Substitutions in a nanobody against an Octopus protein, worked through one variant at a time

Target, domain-binding glutamic acid-rich 3 from Octopus (possibly one domain of it): MPVILYSTSVSGCRATKKKIESIKTVLNSKNIEFTEIDISKDVEDKNKMRSLCGNEAALPPQLFNEEEYLGDYDLFYEAVEAQDVKKFLKLE
Starting binder, a nanobody: QVQLVESGGGLVQAEGSLRLSCLVSGDISSRYFLGWYRQAPGKQREFVARIRSDGDTAYADSVRGRFTISKDNSKKTLYLQMGSLQPEDTAVYYCRLHSPGSYWGQGTQVTVSS

In silico complex, binder last:
């Protein structure tokens, strides 16, 4: 499954939790398979997310197709509004 | 620090065209998302169009087919070609560079008269 969602199960921010759940809801509703990586369980996963984003301060959620950075929640939501989620995820 | 400067706004008649430009003070070739947003008086800023570093584009439904986003990496410039303009397109247009943070321009006014 080439789509990867970097998330966190440990967050003091309700907005972060809502963003993660929103992404998962959309992916599931469109029958798009994905791998979820919880960065709170392994610092190497956080470091990899940030390295692949090119931003050492990046926070989840972040979306990838394999190792290609696709965008964060804001960019994903714009793809939802534009009705081109599969194109955004490089599945088309 | 990255700076973004919009230009090309102005007054235009309905059904007319405008081309907006956004000069970016930094590299725009990879890992950046560039986009146009707009804000009409009394309304929230809304998405218009974006282009990803790989050339992928997205448009709001309200502008699809009328607007075209593009960029020229060598000139460090983002463009928005706006056609078939209508009064509801009247707004301040902002360019944005986004890569888990964001940088915004100061905006350029577009006014479409009937």
């Amino acid at each position: 499954m080439p789509v990867i969602l970097y998330s966190t199960s440990v967050s003091g921010c309700r907005a972060t939790k809502k963003k993660i759940e929103s992404i998962k809801t959309v992916l599931n509703s469109k029958n798009i398979e994905f791998t979820e990586i919880d960065i709170s369980k392994d610092v190497e996963d956080k470091n990899k997310m940030r390295s692949l984003c090119g931003n050492e301060a990046a926070l989840p959620p972040q979306l990838f197709n394999e190792e290609e950075y696709l965008g964060d929640y804001d960019l994903f939501y714009e793809a939802v509004e534009a009705q081109d989620v599969k194109k955004f995820l490089k599945l088309e | 620090q990255v700076q973004l400067v919009e230009s090309g706004g102005g007054l235009v008649q309905a059904e007319g065209s405008l081309r907006l430009s956004c000069l970016v003070s930094g590299d725009i070739s990879s890992r950046y998302f560039l986009g146009w947003y707009r804000q009409a008086p009394g309304k929230q800023r809304e998405f218009v169009a974006r282009i990803r570093s790989d050339g992928d584009t997205a448009y709001a439904d309200s502008v699809r087919g009328r607007f075209t986003i593009s960029k020229d990496n060598s000139k460090k410039t983002l463009y928005l070609q706006m056609g078939s303009l209508q009064p509801e397109d009247t707004a301040v247009y902002y360019c944005r560079l986004h890569s888990p943070g964001s940088y915004w321009g100061q905006g350029t006014q577009v006014t479409v008269s009937s």

Both chains are numbered sequentially from their first residue, so the nanobody numbers follow no antibody scheme. Everything below, structures and outcomes alike, is computed by predicting each complex and judging its binding interface; nothing is measured.

The site on the target mixes three kinds of surface. Tyr69, Leu70, Gly71 and Leu75 form a largely nonpolar patch, with Phe88 offering another aromatic surface. Asp74, Glu78 and Asp84 are acidic. Lys87 and Lys90 are basic. In the starting model, the binder's Phe33 (CDR1) covers the nonpolar patch, Arg50 (CDR2) pairs with the target's Glu78, and Asp56 and Asp54 (CDR2) pair with Lys87 and Lys90. Arg52 (CDR2) hydrogen-bonds to the backbone of Leu70 and Phe88, while Arg96 and His98 (CDR3) face the acidic side.

Categorise p.Phe33Asn, p.Arg50Tyr and p.Tyr59Phe, made together in the starting binder, by predicted effect: affinity-enhancing, affinity-reducing or affinity-neutral. Affinity-enhancing, by prediction, and this variant becomes the best design so far. Phe33 touched Tyr69, Leu70, Gly71 and Leu75; Asn33 keeps only Leu75. Arg50 gives up its salt bridge with Glu78, but Tyr50 lies against Leu75, Glu78 and Ala79. Residue 59 has only slight contact with Ala82 either way. Tyrosine's aromatic ring probably suits the nonpolar part of this surface, though the three substitutions cannot be separated.

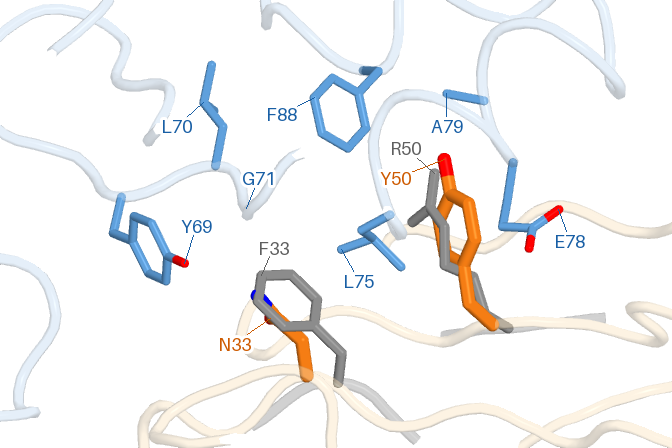
Close-up of p.Arg50Tyr and p.Phe33Asn, old side chains gray and new ones orange, with target residues including Leu75, Glu78 and Phe88 in blue. Each close-up shows one of several predicted models, with close polar atoms joined by dashes; the discussion ignores those that don't recur across predictions.

Does the p.Arg52Gly variant lose predicted affinity for the target? Yes, a large loss is predicted, and the best design so far is kept. Arg52, in CDR2, hydrogen-bonds to the backbone of the target's Leu70 and Phe88 and rests on Leu75 and Phe88, despite having Lys90's like charge nearby. Glycine has no side chain to do any of this, which probably explains why the complex is no longer placed with confidence.

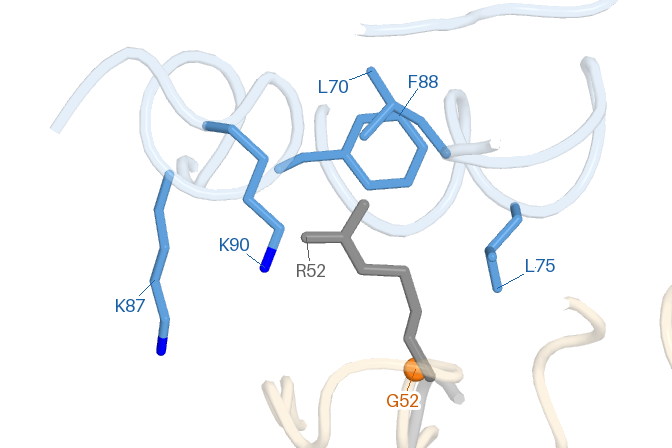
Close-up of p.Arg52Gly, laid onto the earlier design's pose, with the target's Leu70, Leu75, Lys87, Phe88 and Lys90.

Could you give your best estimate of whether p.Asp56Met, p.Arg96Tyr, p.His98Lys and p.Gly101Thr together strengthen, weaken or preserve predicted binding? They weaken it greatly, by this estimate, and are not carried forward. Asp56 forms a salt bridge with the target's Lys87, Arg96 forms one with Asp74, and His98 sits against Asp74 and Leu75; Gly101 has no steady contact. The new model is too uncertain to show replacements for these contacts. Uncharged Met56 cannot pair with Lys87, a likely part of the loss, but the four changes are not separated.

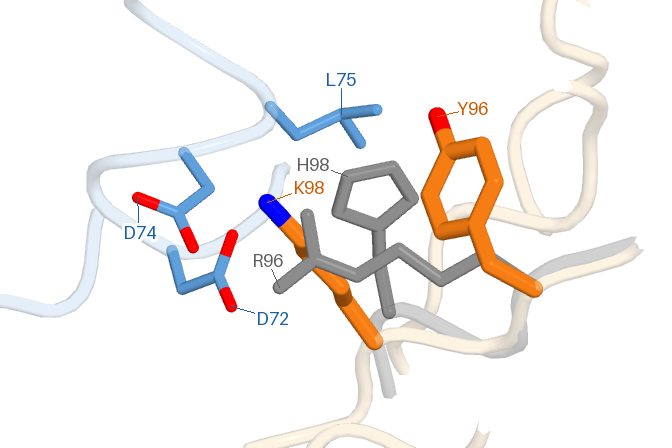
Close-up of p.His98Lys and p.Arg96Tyr, laid onto the earlier design's pose, with the target's Asp72, Asp74 and Leu75.

Categorise p.Arg52Val, p.Asp54Tyr, p.Arg96Tyr and p.Pro100Ser by predicted effect: affinity-enhancing, affinity-reducing or affinity-neutral. Strongly affinity-reducing, by prediction; the best design so far stands. Arg52 holds the backbone of Leu70 and Phe88, Asp54 pairs with Lys90 although Glu68 is close by, Arg96 pairs with Asp74, and Pro100 (CDR3) rests on Asn55. Confidence in the pose is lost. Valine cannot make arginine's side-chain hydrogen bonds, which may contribute, but no single change can be blamed.

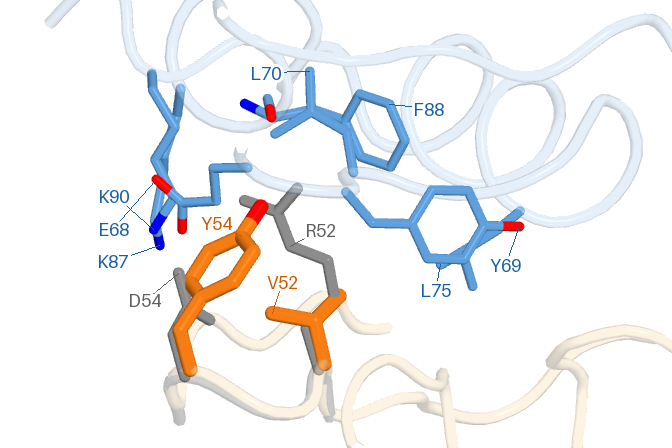
Close-up of p.Arg52Val and p.Asp54Tyr, laid onto the earlier design's pose, with target residues including Glu68, Leu70, Phe88 and Lys90.

Does the p.His98Leu variant lose predicted affinity for the target? Yes, a great deal is lost in the prediction, and His98 is retained. This CDR3 residue lies against the target's Asp74 and Leu75. Leucine could suit Leu75, but it is nonpolar and probably a poor neighbour for charged Asp74. As the only change, it accounts for the loss, and the model no longer settles on a trustworthy pose.

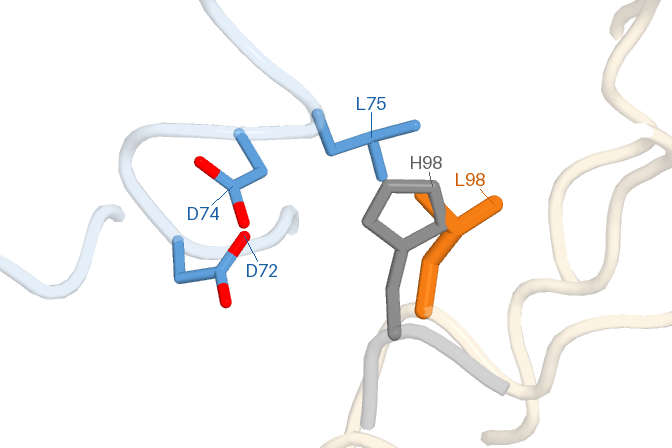
Close-up of p.His98Leu, with the target's Asp72, Asp74 and Leu75.

What is your best estimate for p.Tyr50Trp, p.Asp54Leu, p.Asp56Thr and p.Ser99Asn: is predicted binding strengthened, weakened or preserved? Weakened severely, by this estimate, so the best design so far does not change. Tyr50 contacts Leu75, Glu78 and Ala79; Asp54 and Asp56 form salt bridges with Lys90 and Lys87; Ser99 has no steady contact. Leucine and threonine carry no charge, so both pairings with the target's lysines are unavailable, a plausible reason for the uncertain pose. The part played by Trp50 remains unknown.

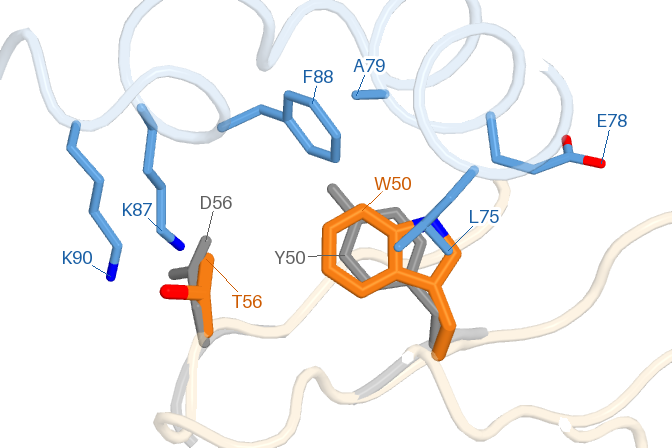
Close-up of p.Tyr50Trp and p.Asp56Thr, laid onto the earlier design's pose, with target residues including Glu78, Ala79 and Lys87.

Categorise p.Tyr50Leu, p.Arg96Glu and p.Pro100Ile by predicted effect: affinity-enhancing, affinity-reducing or affinity-neutral. Affinity-reducing by a wide margin, as predicted, and none of the three is kept. Before the change, Tyr50 covers Leu75, Glu78 and Ala79, Arg96 pairs with Asp74, and Pro100 touches Asn55. Glu96 would bring a negative charge towards negative Asp74, which may help explain the loss of a confident pose. The other two changes could matter as well.

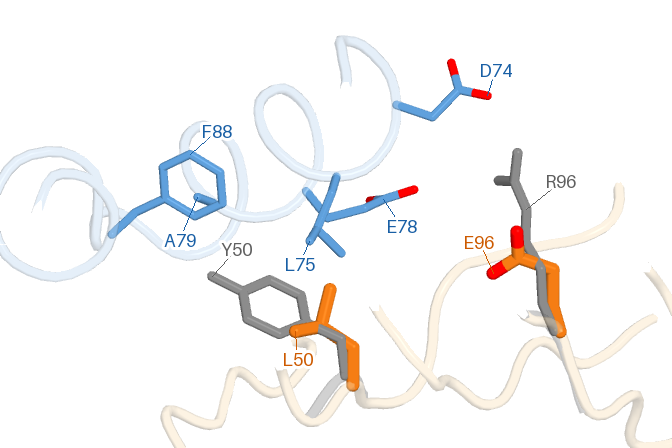
Close-up of p.Tyr50Leu and p.Arg96Glu, laid onto the earlier design's pose, with target residues including Asp74, Glu78 and Ala79.

Does the variant with p.Asp56Asn, p.Ala58Val and p.Ser99Ala lose predicted affinity? Probably yes, though this prediction is less clear-cut; the best design so far remains in place. Asn56 has only a glancing contact with Lys87, where Asp56 had a salt bridge. Val58 and Ala99 add little. Elsewhere, the binder's Tyr37 loses its hydrogen bond and packing with Glu78, and Tyr50 leaves Ala79, while Pro100 gains the target's Ala58. Asparagine's lack of charge probably costs the Lys87 pairing, but the substitutions came together.

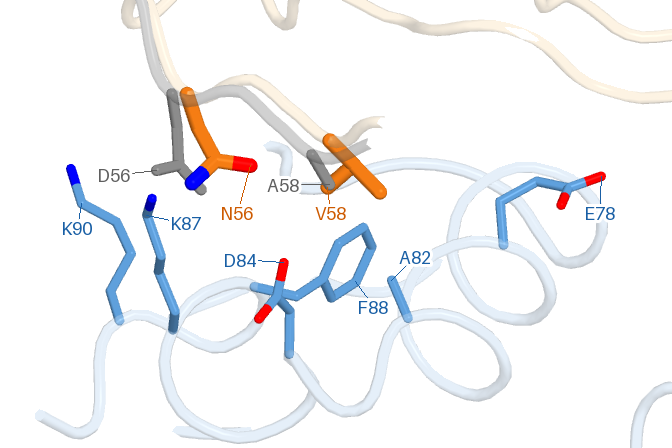
Close-up of p.Ala58Val and p.Asp56Asn, with target residues including Ala82, Asp84 and Lys87.

What is your best estimate for p.Arg31Pro, p.Ala58Gly, p.Phe59Leu and p.Pro100Ile: is predicted binding strengthened, weakened or preserved? Strengthened, by this estimate, and all four are carried forward in a new best design so far. Arg31, in CDR1, had no steady contact, whereas Pro31 lies against Tyr69, Leu70 and Leu75. Asn33 gains a hydrogen bond to Glu78. Against this, Arg52 leaves Leu75, Arg96 loses its salt bridge with Asp74, and Ile100 touches Asn55 only lightly. Positions 58 and 59 stay at the edge. Nonpolar proline probably suits its nonpolar surroundings, but credit belongs to the set.

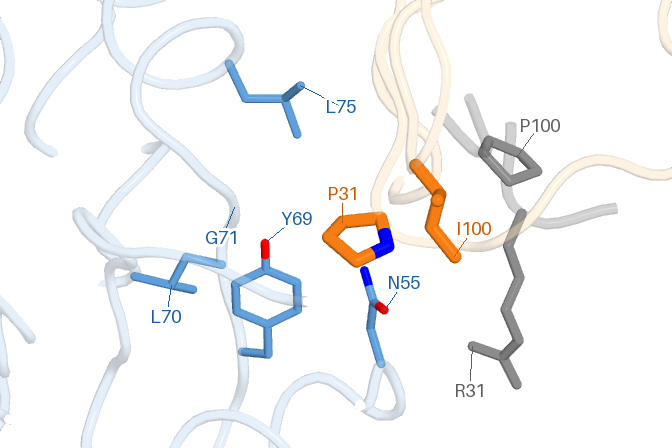
Close-up of p.Arg31Pro and p.Pro100Ile, the old binder laid onto the new pose, with target residues including Asn55, Tyr69, Leu70 and Leu75.

Categorise p.Pro31Lys, p.Arg52Tyr, p.Gly58Ala and p.His98Ile by predicted effect: affinity-enhancing, affinity-reducing or affinity-neutral. Strongly affinity-reducing, according to the prediction, so all four are dropped. Pro31 covers the nonpolar patch, Arg52 hydrogen-bonds to the backbone of Leu70 and rests on Phe88, and His98 both hydrogen-bonds to Asp74 and contacts Leu75. Gly58 hardly meets the target. Isoleucine's side chain cannot hydrogen-bond to Asp74, one likely cost among several that this variant does not disentangle.

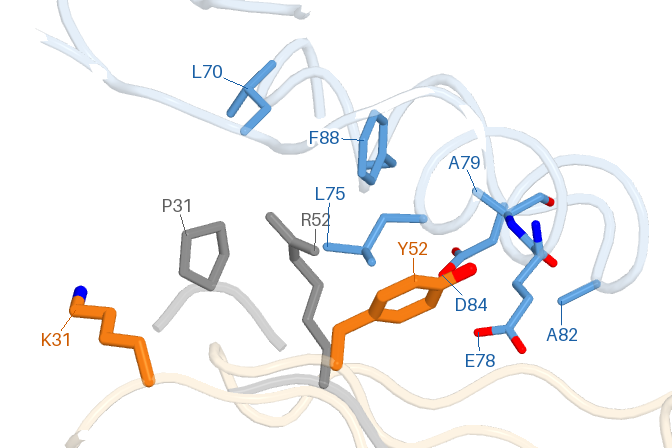
Close-up of p.Arg52Tyr and p.Pro31Lys, laid onto the earlier design's pose, with target residues including Leu70, Leu75 and Phe88.

Does the variant with p.Tyr50Leu, p.Thr57His and p.Leu59Gly lose predicted affinity? Yes, it is predicted to be plainly worse, and the best design so far is retained. Tyr50 contacts Glu78, Ala79 and Ala82 and hydrogen-bonds to Asp84; Leu50 keeps only Glu78 and Ala82. His57 and Gly59 make slight contacts. Arg52 gains a salt bridge with Asp84 but loses the backbone of Leu70; His98 gains Glu78, and Tyr37 loses its packing there. Leucine has no hydroxyl to bond with Asp84, a probable part of the cost.

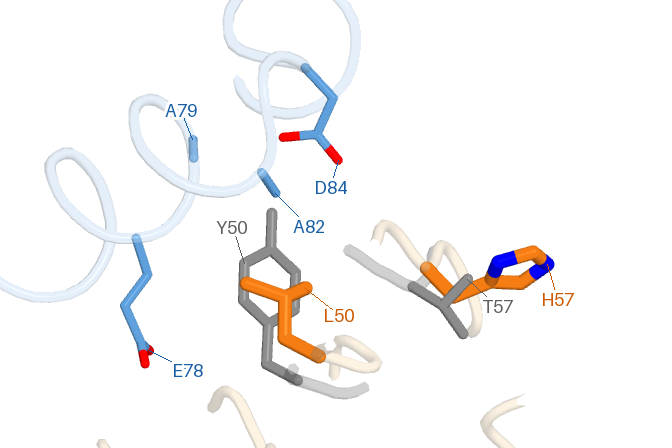
Close-up of p.Tyr50Leu and p.Thr57His, with the target's Glu78, Ala79, Ala82 and Asp84.

What is your best estimate for p.Pro31Leu, p.Tyr32Lys, p.Gly58Gln and p.Leu59Pro: is predicted binding strengthened, weakened or preserved? Weakened greatly, by this estimate, and the variant is set aside. Pro31 contacts Tyr69, Leu70 and Leu75, while Tyr32, Gly58 and Leu59 make only light contact with the target. Since Leu31 is also nonpolar, the earlier contacts do not explain so large a loss, and no confident new pose is available to help.

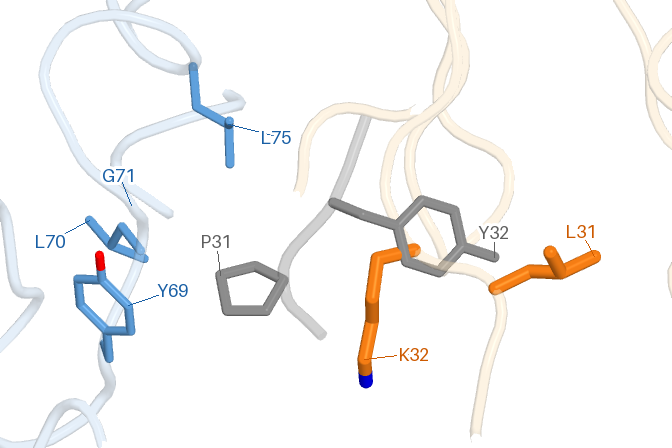
Close-up of p.Tyr32Lys and p.Pro31Leu, laid onto the earlier design's pose, with the target's Tyr69, Leu70, Gly71 and Leu75.

Categorise p.Asn33Trp by predicted effect: affinity-enhancing, affinity-reducing or affinity-neutral. Affinity-reducing, and heavily so in the prediction; Asn33 stays. This CDR1 residue hydrogen-bonds to the target's Glu78. Tryptophan is far larger than asparagine, so crowding is a reasonable guess for why the pose becomes unreliable. Here the substitution stands alone, so the effect is its own.

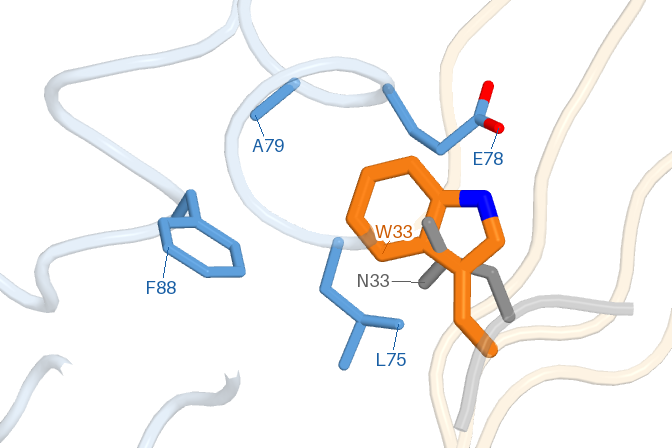
Close-up of p.Asn33Trp, with the target's Leu75, Glu78, Ala79 and Phe88.

Does the variant with p.Arg52Gln, p.Asp54Leu and p.Leu59Gln lose predicted affinity? Yes, with a large predicted loss, leaving the best design so far as it was. Arg52 hydrogen-bonds to the backbone of Leu70 and contacts Phe88, Asp54 pairs with Lys90, and Leu59 has slight contact with Glu81 and Ala82. Leucine cannot replace the charge pairing at 54, which may contribute to the uncertain pose; Gln52 and Gln59 may also matter.

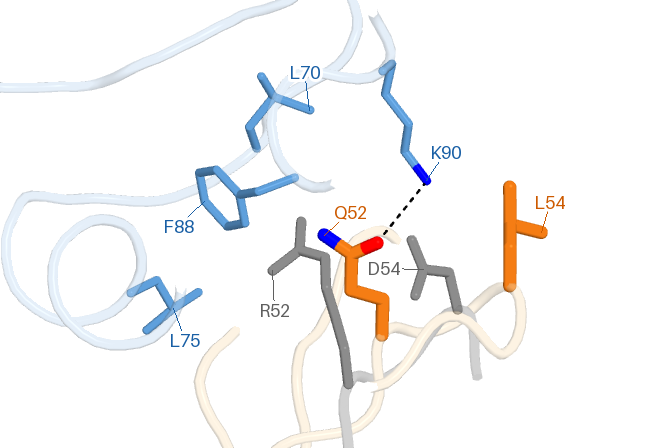
Close-up of p.Arg52Gln and p.Asp54Leu, with the target's Leu70, Leu75, Phe88 and Lys90.

What is your best estimate for p.Arg96Ile: is predicted binding strengthened, weakened or preserved? Strengthened, by this estimate, and Ile96 joins the best design so far. Arg96 had only a slight contact with Glu78, and Ile96 has no steady contact at all. The gains lie elsewhere: Arg52 pairs with Asp84, Asp56 regains its salt bridge with Lys87, and His98 hydrogen-bonds to Glu78. Arg52 gives up the backbone of Leu70, and His98 gives up Leu75. The benefit therefore looks indirect, and the contacts do not show how it arises.

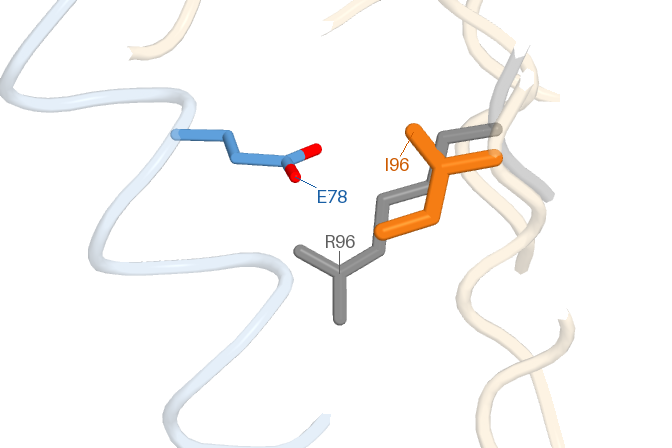
Close-up of p.Arg96Ile, with the target's Glu78.

Categorise p.Arg52Pro, p.Asp56Glu, p.Thr57Val and p.Ser99Asn by predicted effect: affinity-enhancing, affinity-reducing or affinity-neutral. Affinity-reducing, by a plain predicted margin, so the best design so far is unchanged. Pro52 has no steady contact, where Arg52 paired with Asp84 and rested on Phe88. Glu56 keeps the negative charge but only grazes Lys87. Positions 57 and 99 are little altered, and Asp54 now has Glu68's like charge nearby. Proline's lack of charge probably accounts for the missing Asp84 pairing, though not necessarily for the whole loss.

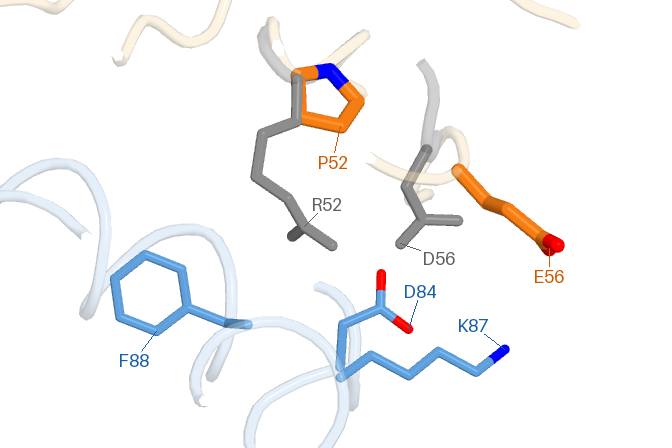
Close-up of p.Asp56Glu and p.Arg52Pro, with the target's Asp84, Lys87 and Phe88.

Does the variant with p.Asp56Val, p.Gly58Val and p.His98Gly lose predicted affinity? Yes, and the predicted loss is large; none of these changes is adopted. Asp56 pairs with Lys87 even with Asp84 close by, His98 contacts Asp74 and hydrogen-bonds to Glu78, and Gly58 only brushes Ala82. Valine has no charge for Lys87 and glycine no side chain for Glu78, so both sites may contribute to the unreliable pose.

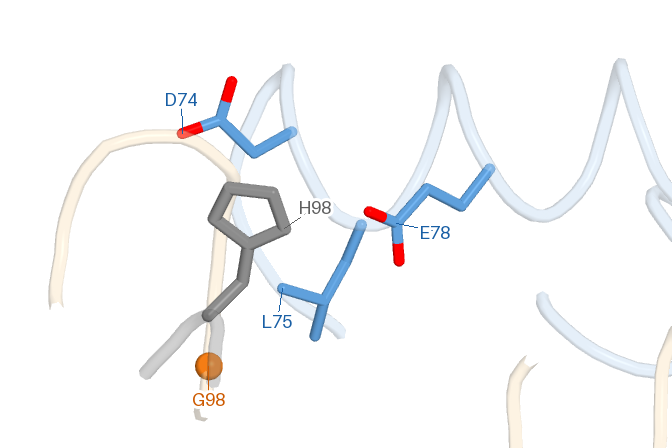
Close-up of p.His98Gly, laid onto the earlier design's pose, with the target's Asp74, Leu75 and Glu78.

What is your best estimate for p.Pro31Thr, p.Asn33Arg, p.Asp56Arg and p.Ile100Leu: is predicted binding strengthened, weakened or preserved? Weakened greatly, by this estimate, and the best design so far is kept. Pro31 covers Tyr69, Leu70 and Leu75, Asn33 contacts Leu75 and hydrogen-bonds to Glu78, Asp56 pairs with Lys87, and Ile100 rests on Asn55. Arg56 would set positive charge against positive Lys87, a likely problem, but the four changes share the result.

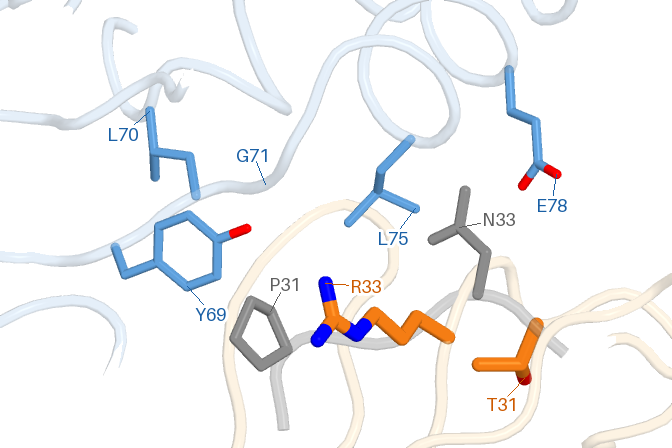
Close-up of p.Asn33Arg and p.Pro31Thr, with the target's Tyr69, Leu70, Gly71, Leu75 and Glu78.

The overall best is the design that gained Ile96. It differs from the start by p.Arg31Pro, p.Phe33Asn, p.Arg50Tyr, p.Ala58Gly, p.Tyr59Leu, p.Arg96Ile and p.Pro100Ile, and is predicted to bind far better than the start, with a confidently modelled interface.

Final binder: QVQLVESGGGLVQAEGSLRLSCLVSGDISSPYNLGWYRQAPGKQREFVAYIRSDGDTGLADSVRGRFTISKDNSKKTLYLQMGSLQPEDTAVYYCILHSIGSYWGQGTQVTVSS

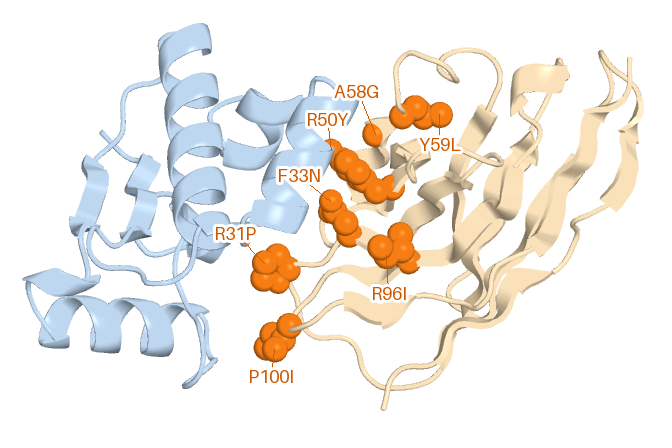
The whole final complex, target pale blue and binder pale orange, with the side chains that differ from the start as orange spheres.

What does this target want from a binder? The predictions favor a small polar residue at 33, where asparagine reaches Glu78 and tryptophan alone is very costly. They favor arginine at 52: glycine alone is very costly, and valine, tyrosine, glutamine and proline all appear only in losing sets. Histidine at 98 serves the acidic Asp74 and Glu78; leucine alone fails there, and lysine, isoleucine and glycine fail in company.

Other lessons are less certain because changes came together. Aspartate at 56 suits Lys87, and every replacement tried there, even glutamate, belongs to a losing set. Aspartate at 54 likewise suits Lys90. Tyrosine at 50 offers both an aromatic ring and a hydrogen bond to Asp84, while proline at 31 fits the patch of Tyr69, Leu70 and Leu75. Position 96 needs no direct contact: isoleucine alone improves on arginine. Isoleucine at 100 is acceptable beside Asn55, but its own value is unproven. The predictions advise against removing charges that face Lys87 and Lys90, stripping Arg52 or His98, or placing bulk at 33.